Scientist: The target is a bacterial YdhG-like domain-containing protein: MPSTVEEYLESLPEDRRGIVSELRRVILDNLPEGYEEGFQYGMIGYYIPLQRYPATYNKQALSYVALASQKNHLSLYLMGVYANPGGEVEFRDRWAATGKKLDMGKSCVRFRKLEDLPLDLIAETVAGVSVDDYIARYESSRSR

The starting design is an antibody Fv, numbered sequentially along each chain: VH: EVTLKESGPALVKPTQTLTLTCTFSGFSGEIIGLEVGWIRQPPGKALEWLANILMFDFGIYNPSLKNRLTISKDTSKNQVVLTMTNMDPVDTATYYCARITDEGLDVWGQGTMVTVSS VL: DIQMTQSPSSLSASVGDRVTITCLASEDIDDELAWYQQKPGKAPKLLIYAADNLESGVPSRFSGSGSGTDYTLTISSLQPEDFATYYCQQDLESSWTFGGGTKVEIK

Predicted structure:
């Protein structure tokens, strides 16, 4: 099992490594200040470090974005889509407007090549939720 | 091979909080990555989706029930836990947990019957 | 919520018959539709995902078709073990809904 992002990338077939590396660059270029990159849950993760926000119910860093190569596809997790009311609907509507087909489960976008993704929309989505706003959303979902 | 099993009380009184546990075994990946849904079925009626717990412990809830439901994952016990507050006789149903994959709900528990009555 | 209207609510058929069950979504669900089989006293079993993909281990007499709002499950030659209740389910959005079910009985 890889323990670093670099070890993970080295473990991938060359074609998958190229795709993951390029999307990683898009994510890093747009990630709001305060999120960190690491290898988390078997994938490249982008999260709020426990030093900044330790008060999660499971004592794990609060995850914001994740990226993984799977057997038959790649998975991109964009948790910021669920941070605000109506965010998922807006994301789907904007994706549809690009003319590209969206293959999305409850937690991730699935794709096979970079051309499947509207990269400008991905970049905006990654940039879209500050650390403070994401923490506020998390706290709101836990207080009932 | 992943297997799931529901557990919880067979009888609950109106207004009480129901706690259901889905215990999973045979999972070879990290437990945090296992995604699970809860579905119920009143006797003789259709399936009704309740809640999902997704990657990164993100919970999604049936909008008509979201004020009553909380879902969480306890990786130390290989469990997903659903709580439902303010139980009512209309909530009498068999409750299932099921694994979520890209294909759908591909592995289901056997179900646990919960009766809500005075 | 996307409503799923399933028809018929029940049907009777003989072994060997071709059976069709329809599912109508209240809005376009872009092939994000699954079919489940449930036998009495048992949990549902996934048959078809993404409208027309057969789950592993499911007999080839089962098939799914349709697009947009109209979807169909077909059993090409009904077998004794196929009498059950069948459910469609949309999984396009994070708020899932099931159809009301179709009970298939042997004549």
């Amino acid at each position: 099992m890889p323990s670093t992002v670099e070890e993970y990338l080295e473990s991938l077939p060359e074609d998958r490594r190229g795709i993951v590396s390029e999307l990683r660059r898009v994510i890093l270029d747009n990630l709001p200040e305060g999120y960190e990159e690491g290898f988390q849950y078997g994938m490249i993760g982008y999260y709020i470090p426990l030093q900044r926000y330790p008060a999660t119910y499971n004592k794990q860093a609060l995850s914001y974005v994740a990226l993984a190569s799977q057997k038959n596809h790649l998975s991109l997790y964009l948790m910021g889509v669920y941070a605000n009311p109506g965010g998922e609907v807006e994301f789907r509507d904007r994706w549809a407007a690009t003319g590209k087909k969206l293959d999305m489960g409850k937690s991730c976008v699935r794709f096979r090549k970079l051309e499947d993704l509207p990269l400008d929309l991905i970049a905006e989505t990654v940039a879209g939720v500050s650390v403070d706003d994401y923490i506020a959303r998390y706290e709101s979902s836990r207080s009932r | 091979e992943v297997t799931l099993k529901e557990s919880g009380p067979a009888l609950v009184k109106p207004t009480q909080t129901l706690t259901l546990t889905c215990t999973f075994s045979g999972f070879s990946g990290e437990i945090i990555g296992l995604e699970v849904g809860w579905i119920r079925q009143p006797p003789g009626k259709a399936l009704e989706w309740l809640a999902n717990i997704l990657m990164f412990d993100f919970g999604i809830y049936n909008p008509s029930l979201k004020n009553r439901l909380t879902i969480s994952k306890d990786t130390s016990k290989n469990q997903v836990v659903l709580t439902m507050t303010n139980m009512d006789p209309v909530d009498t149903a068999t409750y299932y947990c099921a694994r979520i994959t890209d294909e759908g709900l591909d592995v289901w528990g056997q179900g646990t019957m919960v009766t809500v009555s005075s | 919520d996307i409503q799923m209207t399933q028809s018929p609510s029940s049907l009777s058929a003989s072994v060997g018959d071709r059976v069709t069950i329809t599912c109508l979504a209240s809005e376009d669900i872009d092939d994000e539709l699954a079919w489940y089989q449930q036998k009495p006293g048992k949990a549902p079993k996934l048959l078809i995902y993404a409208a027309d993909n057969l789950e592993s281990g499911v007999p080839s007499r089962f098939s799914g078709s349709g697009s947009g709002t109209d979807y169909t499950l077909t059993i090409s030659s009904l077998q004794p073990e196929d009498f059950a209740t069948y459910y469609c389910q949309q999984d396009l959005e994070s708020s899932w809904t099931f159809g009301g079910g179709t009970k298939v009985e042997i004549k």

How does it sit?

Colleague: Every structure and binding outcome here is computed, not measured. VH M55, F56 and F58, in CDR-H2, cover a largely hydrophobic target patch that includes Y41, M43, Y77, M79 and Y82. Around it, VH D57 hydrogen-bonds to target Y57 and N58, VH D102 forms a salt bridge with target R110, and CDR-L3 reaches target E88, R92 and K106.

Scientist: The first mutant pairs VH E30→D with VL W96→Y. The glutamate grazes target Y41, and the tryptophan rests on target K106. Tell me plainly whether this helps or harms.

Colleague: It harms predicted binding badly. No reliable pose emerges, so there are no new contacts to interpret and neither change can be singled out.

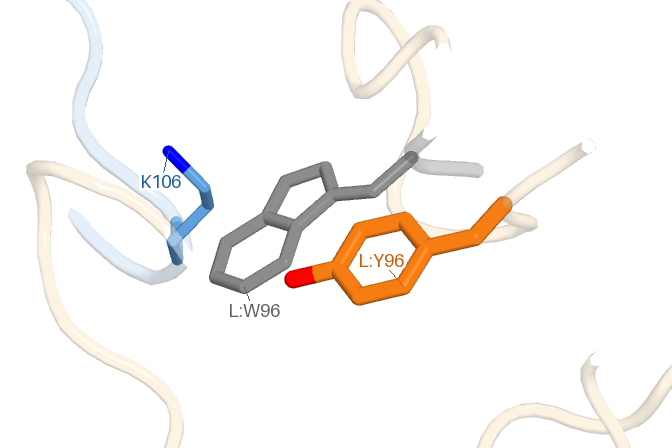
VL W96→Y beside target K106, with the old side chain gray, the new one orange and the target blue. Only one of the repeated predictions is pictured each time, with dashes for its possible hydrogen bonds; the text counts only contacts that most of the models share.

Scientist: VH G33 has no steady contact, and VL E93 only brushes target E88 and R92. If we swap in VH G33→M and VL E93→T, does the binder hold on differently?

Colleague: Yes, it is predicted to hold on better, and this becomes the current lead. The methionine meets target M43, while the threonine keeps the same faint contacts. Added hydrophobic packing is a plausible reason, though neither change is tested alone.

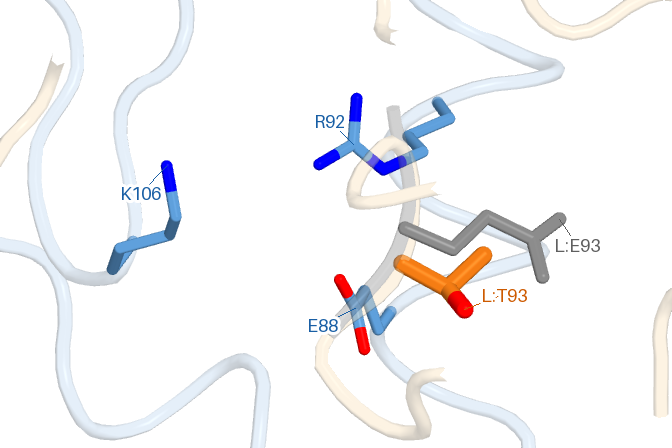
VL E93→T with target E88, R92 and K106.

Scientist: VH M55 lies against target Y77, and VH T101 has a backbone hydrogen bond to target K106. With VH M55→Y and T101→D, would the current lead lose grip?

Colleague: Yes, its modelled grip loosens. The tyrosine touches target M43, A66, Y77 and M79, but the aspartate hardly reaches K106. Crowding by the ring or the missing hydrogen bond could be responsible.

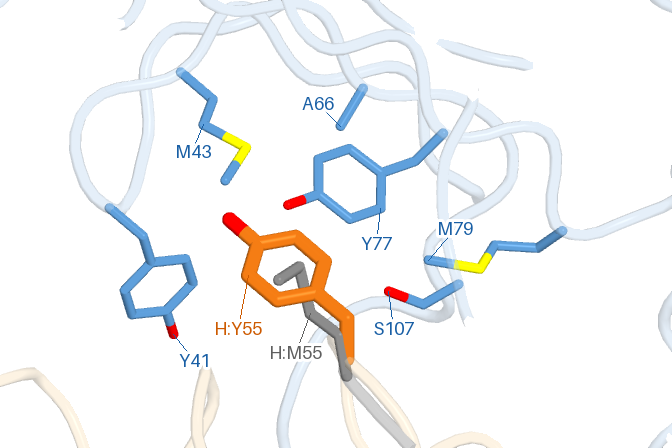
VH M55→Y among target Y41, M43, A66, Y77, M79 and S107.

Scientist: VH F56 nestles among target Y41, M43, S63, A66, Y77 and M79. Tighter or looser after VH F56→L?

Colleague: Looser, by prediction. Leucine keeps only target Y41 and S63, and the pose shifts. Some contacts appear elsewhere, but VH I100 leaves target K106. Leucine probably cannot fill the space the ring occupies.

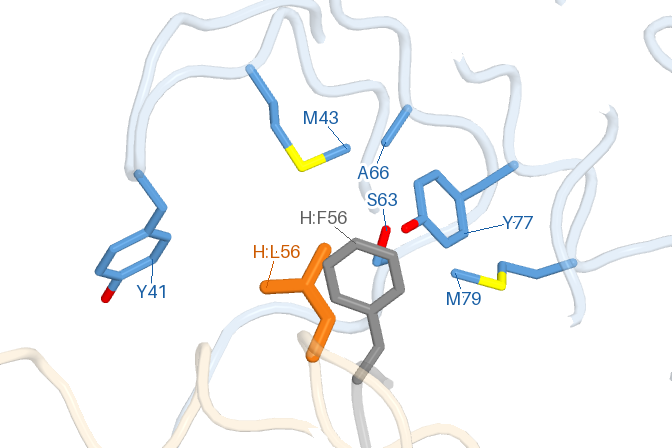
VH F56→L among target Y41, M43, S63, A66, Y77 and M79.

Scientist: VH E35 hydrogen-bonds to target S107. VH D102 has its salt bridge to target R110 and a backbone hydrogen bond to K106. In which direction do VH E35→L and D102→Q push binding?

Colleague: Downward, in the prediction. Leucine touches target K106 but cannot bond to S107. Glutamine keeps the backbone bond and lies against target R110 with no charge to pair. Either lost polar interaction could matter.

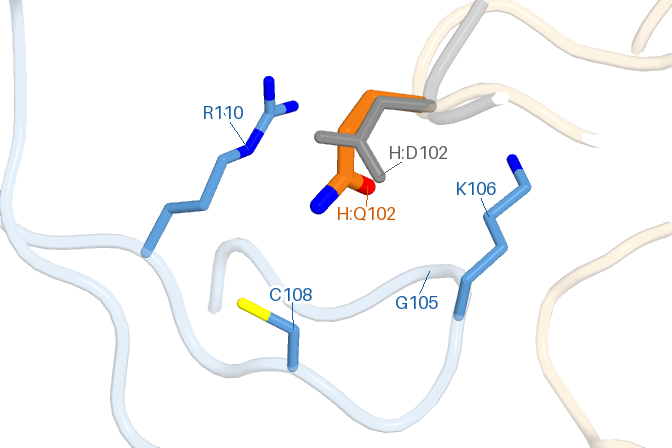
VH D102→Q near target G105, K106, C108 and R110.

Scientist: Back to VH M55, against target Y77. Does VH M55→F alone help or harm?

Colleague: It harms computed binding. The ring touches target M43 as well as Y77, but VH D57 loses target Y57, and VH L69 loses its backbone hydrogen bond to target R144. Bulk here may disturb how the rest of VH sits.

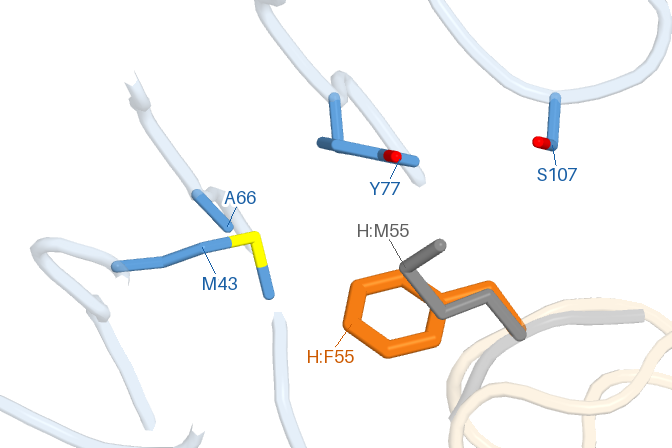
VH M55→F with target M43, A66, Y77 and S107.

Scientist: VH I53 skims target Y57, while VL S94 hydrogen-bonds to target E88 through both backbone and side chain. Is the hold any different with VH I53→F and VL S94→I?

Colleague: Yes, this mutant is expected to lose hold. The phenylalanine finds no steady partner, and the isoleucine touches target Y82, E88 and M104 without those bonds. VH framework hydrogen bonds to target Y57 and R144 also go. The new packing seemingly cannot repay these losses, though the blame cannot be divided between the changes.

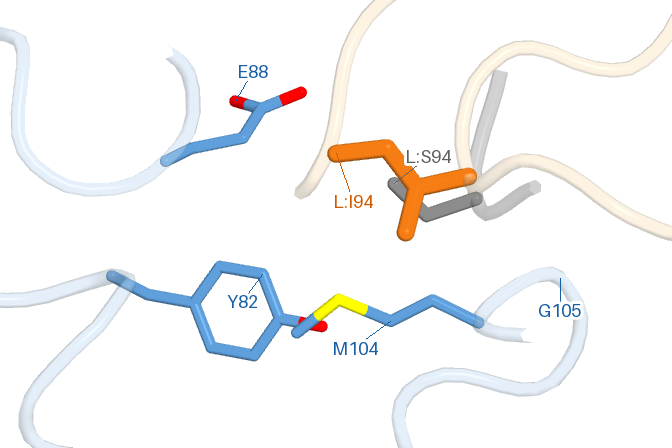
VL S94→I near target Y82, E88, M104 and G105, with the old binder laid onto the new pose.

Scientist: In the current lead, VL L92 makes only glancing contact with target E88 and R92. Would VL L92→Y cost any grip?

Colleague: No, the predicted grip stays about the same, and the change is not kept. Tyrosine settles against target R92 with a backbone hydrogen bond, but VH F56 loses target Y77 and M79. The gains and losses may cancel.

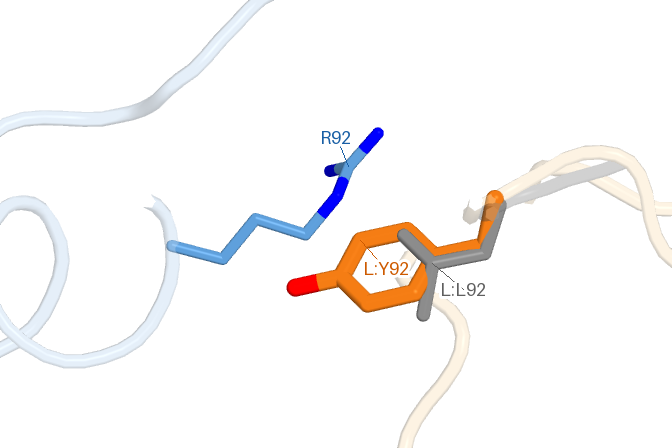
VL L92→Y beside target R92.

Scientist: VL E32 has no lasting contact in the current lead. Tighter or looser after VL E32→R?

Colleague: Tighter, as modelled, so this mutant becomes the current lead. Arginine hydrogen-bonds to the backbone of target M104, despite lying near the positive K106. That bond probably helps, as may removing a negative charge that sits near target D103 in the starting design.

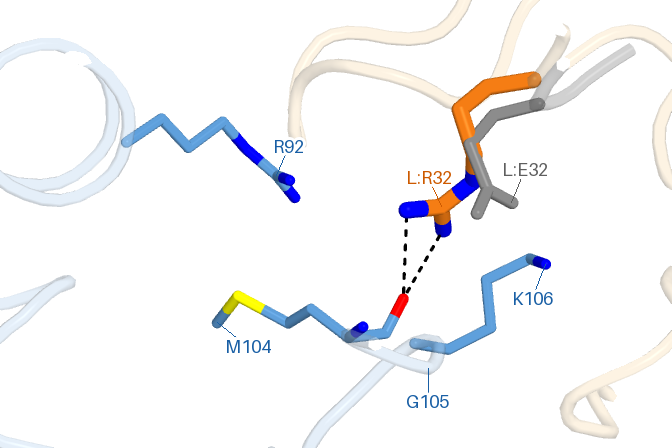
VL E32→R with target R92, M104, G105 and K106.

Scientist: VH F58 rests on target M79, Y82 and R137, and VL D91 forms a salt bridge with target K106. Which way do VH F58→W and VL D91→N move binding?

Colleague: Predicted binding goes down. Tryptophan keeps target M79 and R137 and trades Y82 for A83, Y134 and Y138. Asparagine makes no steady contact, and VL W96 also leaves target K106. Releasing that lysine may be the cost, but the larger ring could contribute.

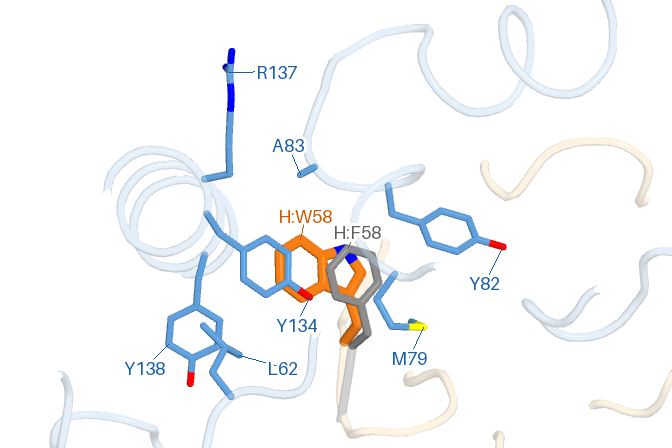
VH F58→W among target M79, Y82, A83, Y134, R137 and Y138.

Scientist: VH I32 sits against target Y41 and Q60. Plainly, does VH I32→F help or harm?

Colleague: It harms, the prediction says. Phenylalanine keeps target Y41 but loses Q60, suggesting that the compact, branched isoleucine fits better.

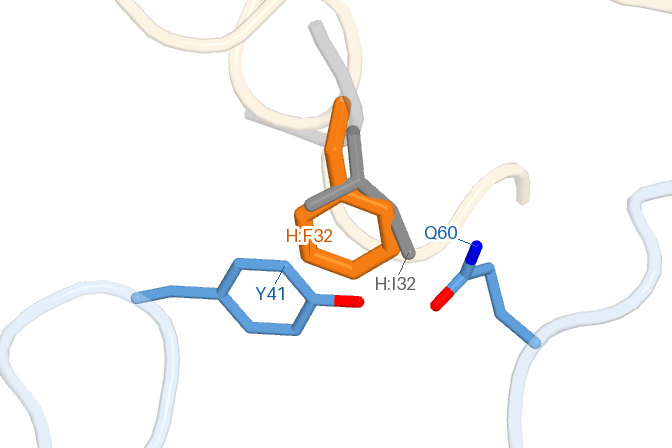
VH I32→F beside target Y41 and Q60.

Scientist: If we swap in VH E35→H, where the glutamate hydrogen-bonds to target S107, does the binder hold on differently?

Colleague: Yes, its predicted hold is far weaker, with no dependable pose to inspect. Since the mutant with leucine here also falls back, glutamate's reach and charge may be hard to replace.

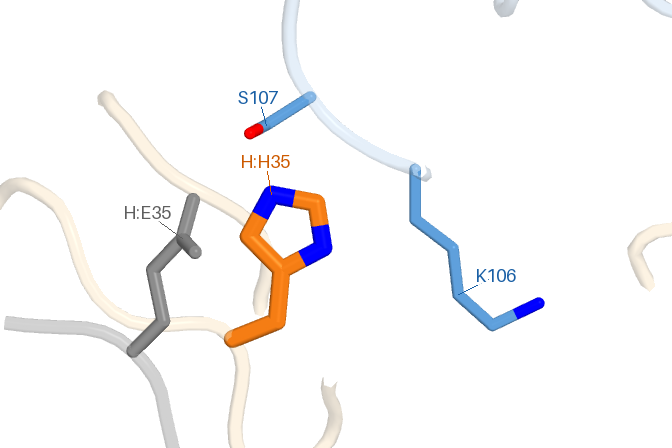
VH E35→H near target K106 and S107.

Scientist: Take VH I32 again, touching target Y41 and Q60. Would a VH I32→D mutant lose grip?

Colleague: Yes, its computed grip loosens greatly. Aspartate touches and hydrogen-bonds to target Y41 and N58, but VH D57 loses its bonds to target Y57 and N58. The two aspartates may compete, and stripping water from a charge is costly. As with phenylalanine, isoleucine's fit seems to be lost.

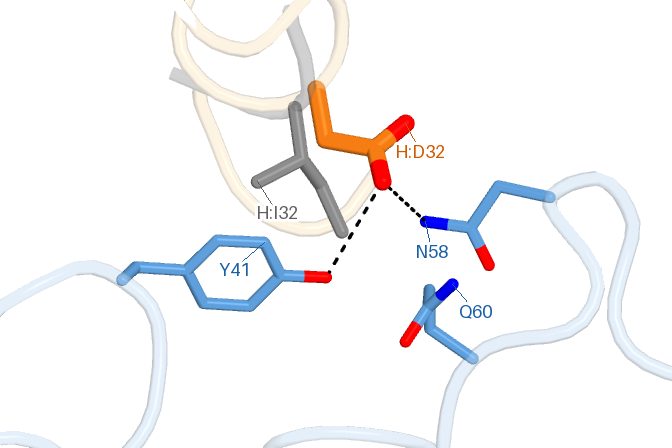
VH I32→D with target Y41, N58 and Q60.

Scientist: VH F56 still contacts target Y41, M43, S63, A66, Y77 and M79. With VL R32 now present, tighter or looser after VH F56→L?

Colleague: Again the prediction is looser. Leucine keeps target Y41, M43 and S63 but misses the rest. VL R32 gives up its bond to target M104 for a salt bridge to D103, and VL D30 pairs with target K101. Apparently these do not compensate for the ring.

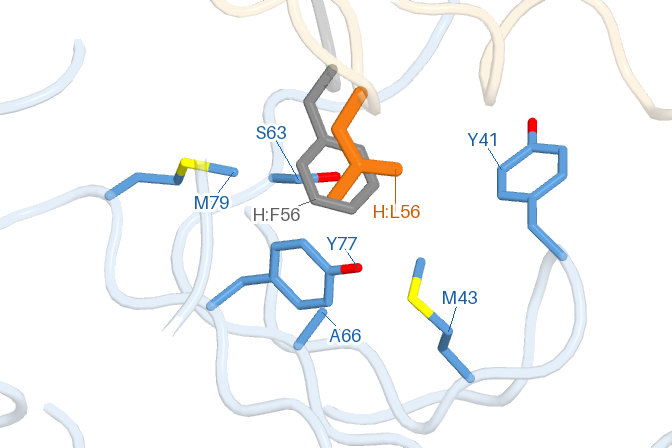
VH F56→L surrounded by target Y41, M43, S63, A66, Y77 and M79.

Scientist: In the current lead, VH M55 touches target M43 and Y77. In which direction does VH M55→A push binding?

Colleague: Upward, by prediction, and the change is kept. Alanine still touches target Y77, and VH M33 now reaches that ring too, although VH D57 no longer rests against target Y57. A small side chain likely relieves crowding, which fits the poorer results of the phenylalanine and tyrosine mutants.

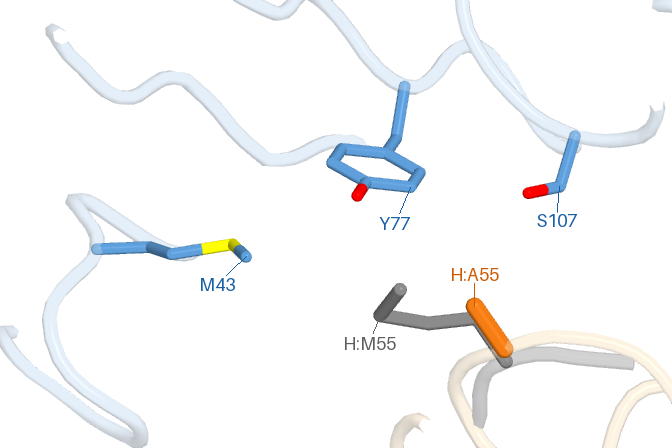
VH M55→A with target M43, Y77 and S107.

Scientist: Which design comes out best overall?

Colleague: The one carrying VH G33→M and M55→A with VL E32→R and E93→T. It is predicted to bind far better than the start, with a confidently modelled interface: VH: EVTLKESGPALVKPTQTLTLTCTFSGFSGEIIMLEVGWIRQPPGKALEWLANILAFDFGIYNPSLKNRLTISKDTSKNQVVLTMTNMDPVDTATYYCARITDEGLDVWGQGTMVTVSS VL: DIQMTQSPSSLSASVGDRVTITCLASEDIDDRLAWYQQKPGKAPKLLIYAADNLESGVPSRFSGSGSGTDYTLTISSLQPEDFATYYCQQDLTSSWTFGGGTKVEIK

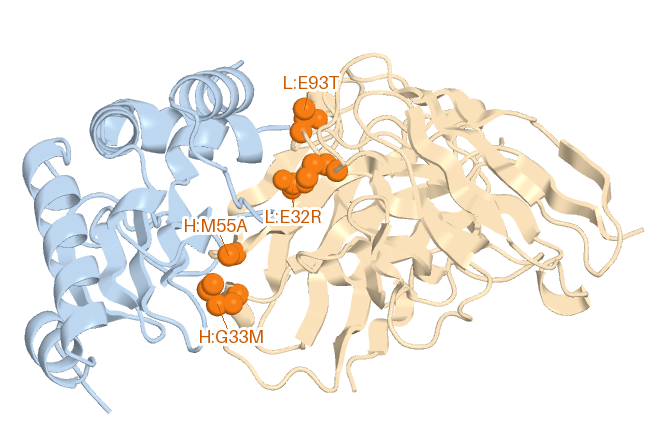
The final complex, with the target pale blue, the binder pale orange and side chains that differ from the start as orange spheres.

Scientist: So what does this target want from a binder?

Colleague: The predictions favor well-fitted hydrophobic side chains over target Y41, M43 and Y77: an aromatic ring at VH 56, isoleucine at VH 32 and a small residue at VH 55. Methionine at VH 33 joins them, though its benefit is never separated from that of VL T93.

Around that core, they favor keeping polar partners: VH E35 with target S107, VH D57 with target Y57 and N58, and VL R32 with the backbone of target M104. Paired changes suggest the same, less firmly, for VH D102 with target R110, VL D91 with target K106, and VL S94 with target E88.

They disfavor rings at VH 55, leucine at VH 56, phenylalanine or aspartate at VH 32, and histidine at VH 35. A new contact is worth pursuing only after checking what it displaces.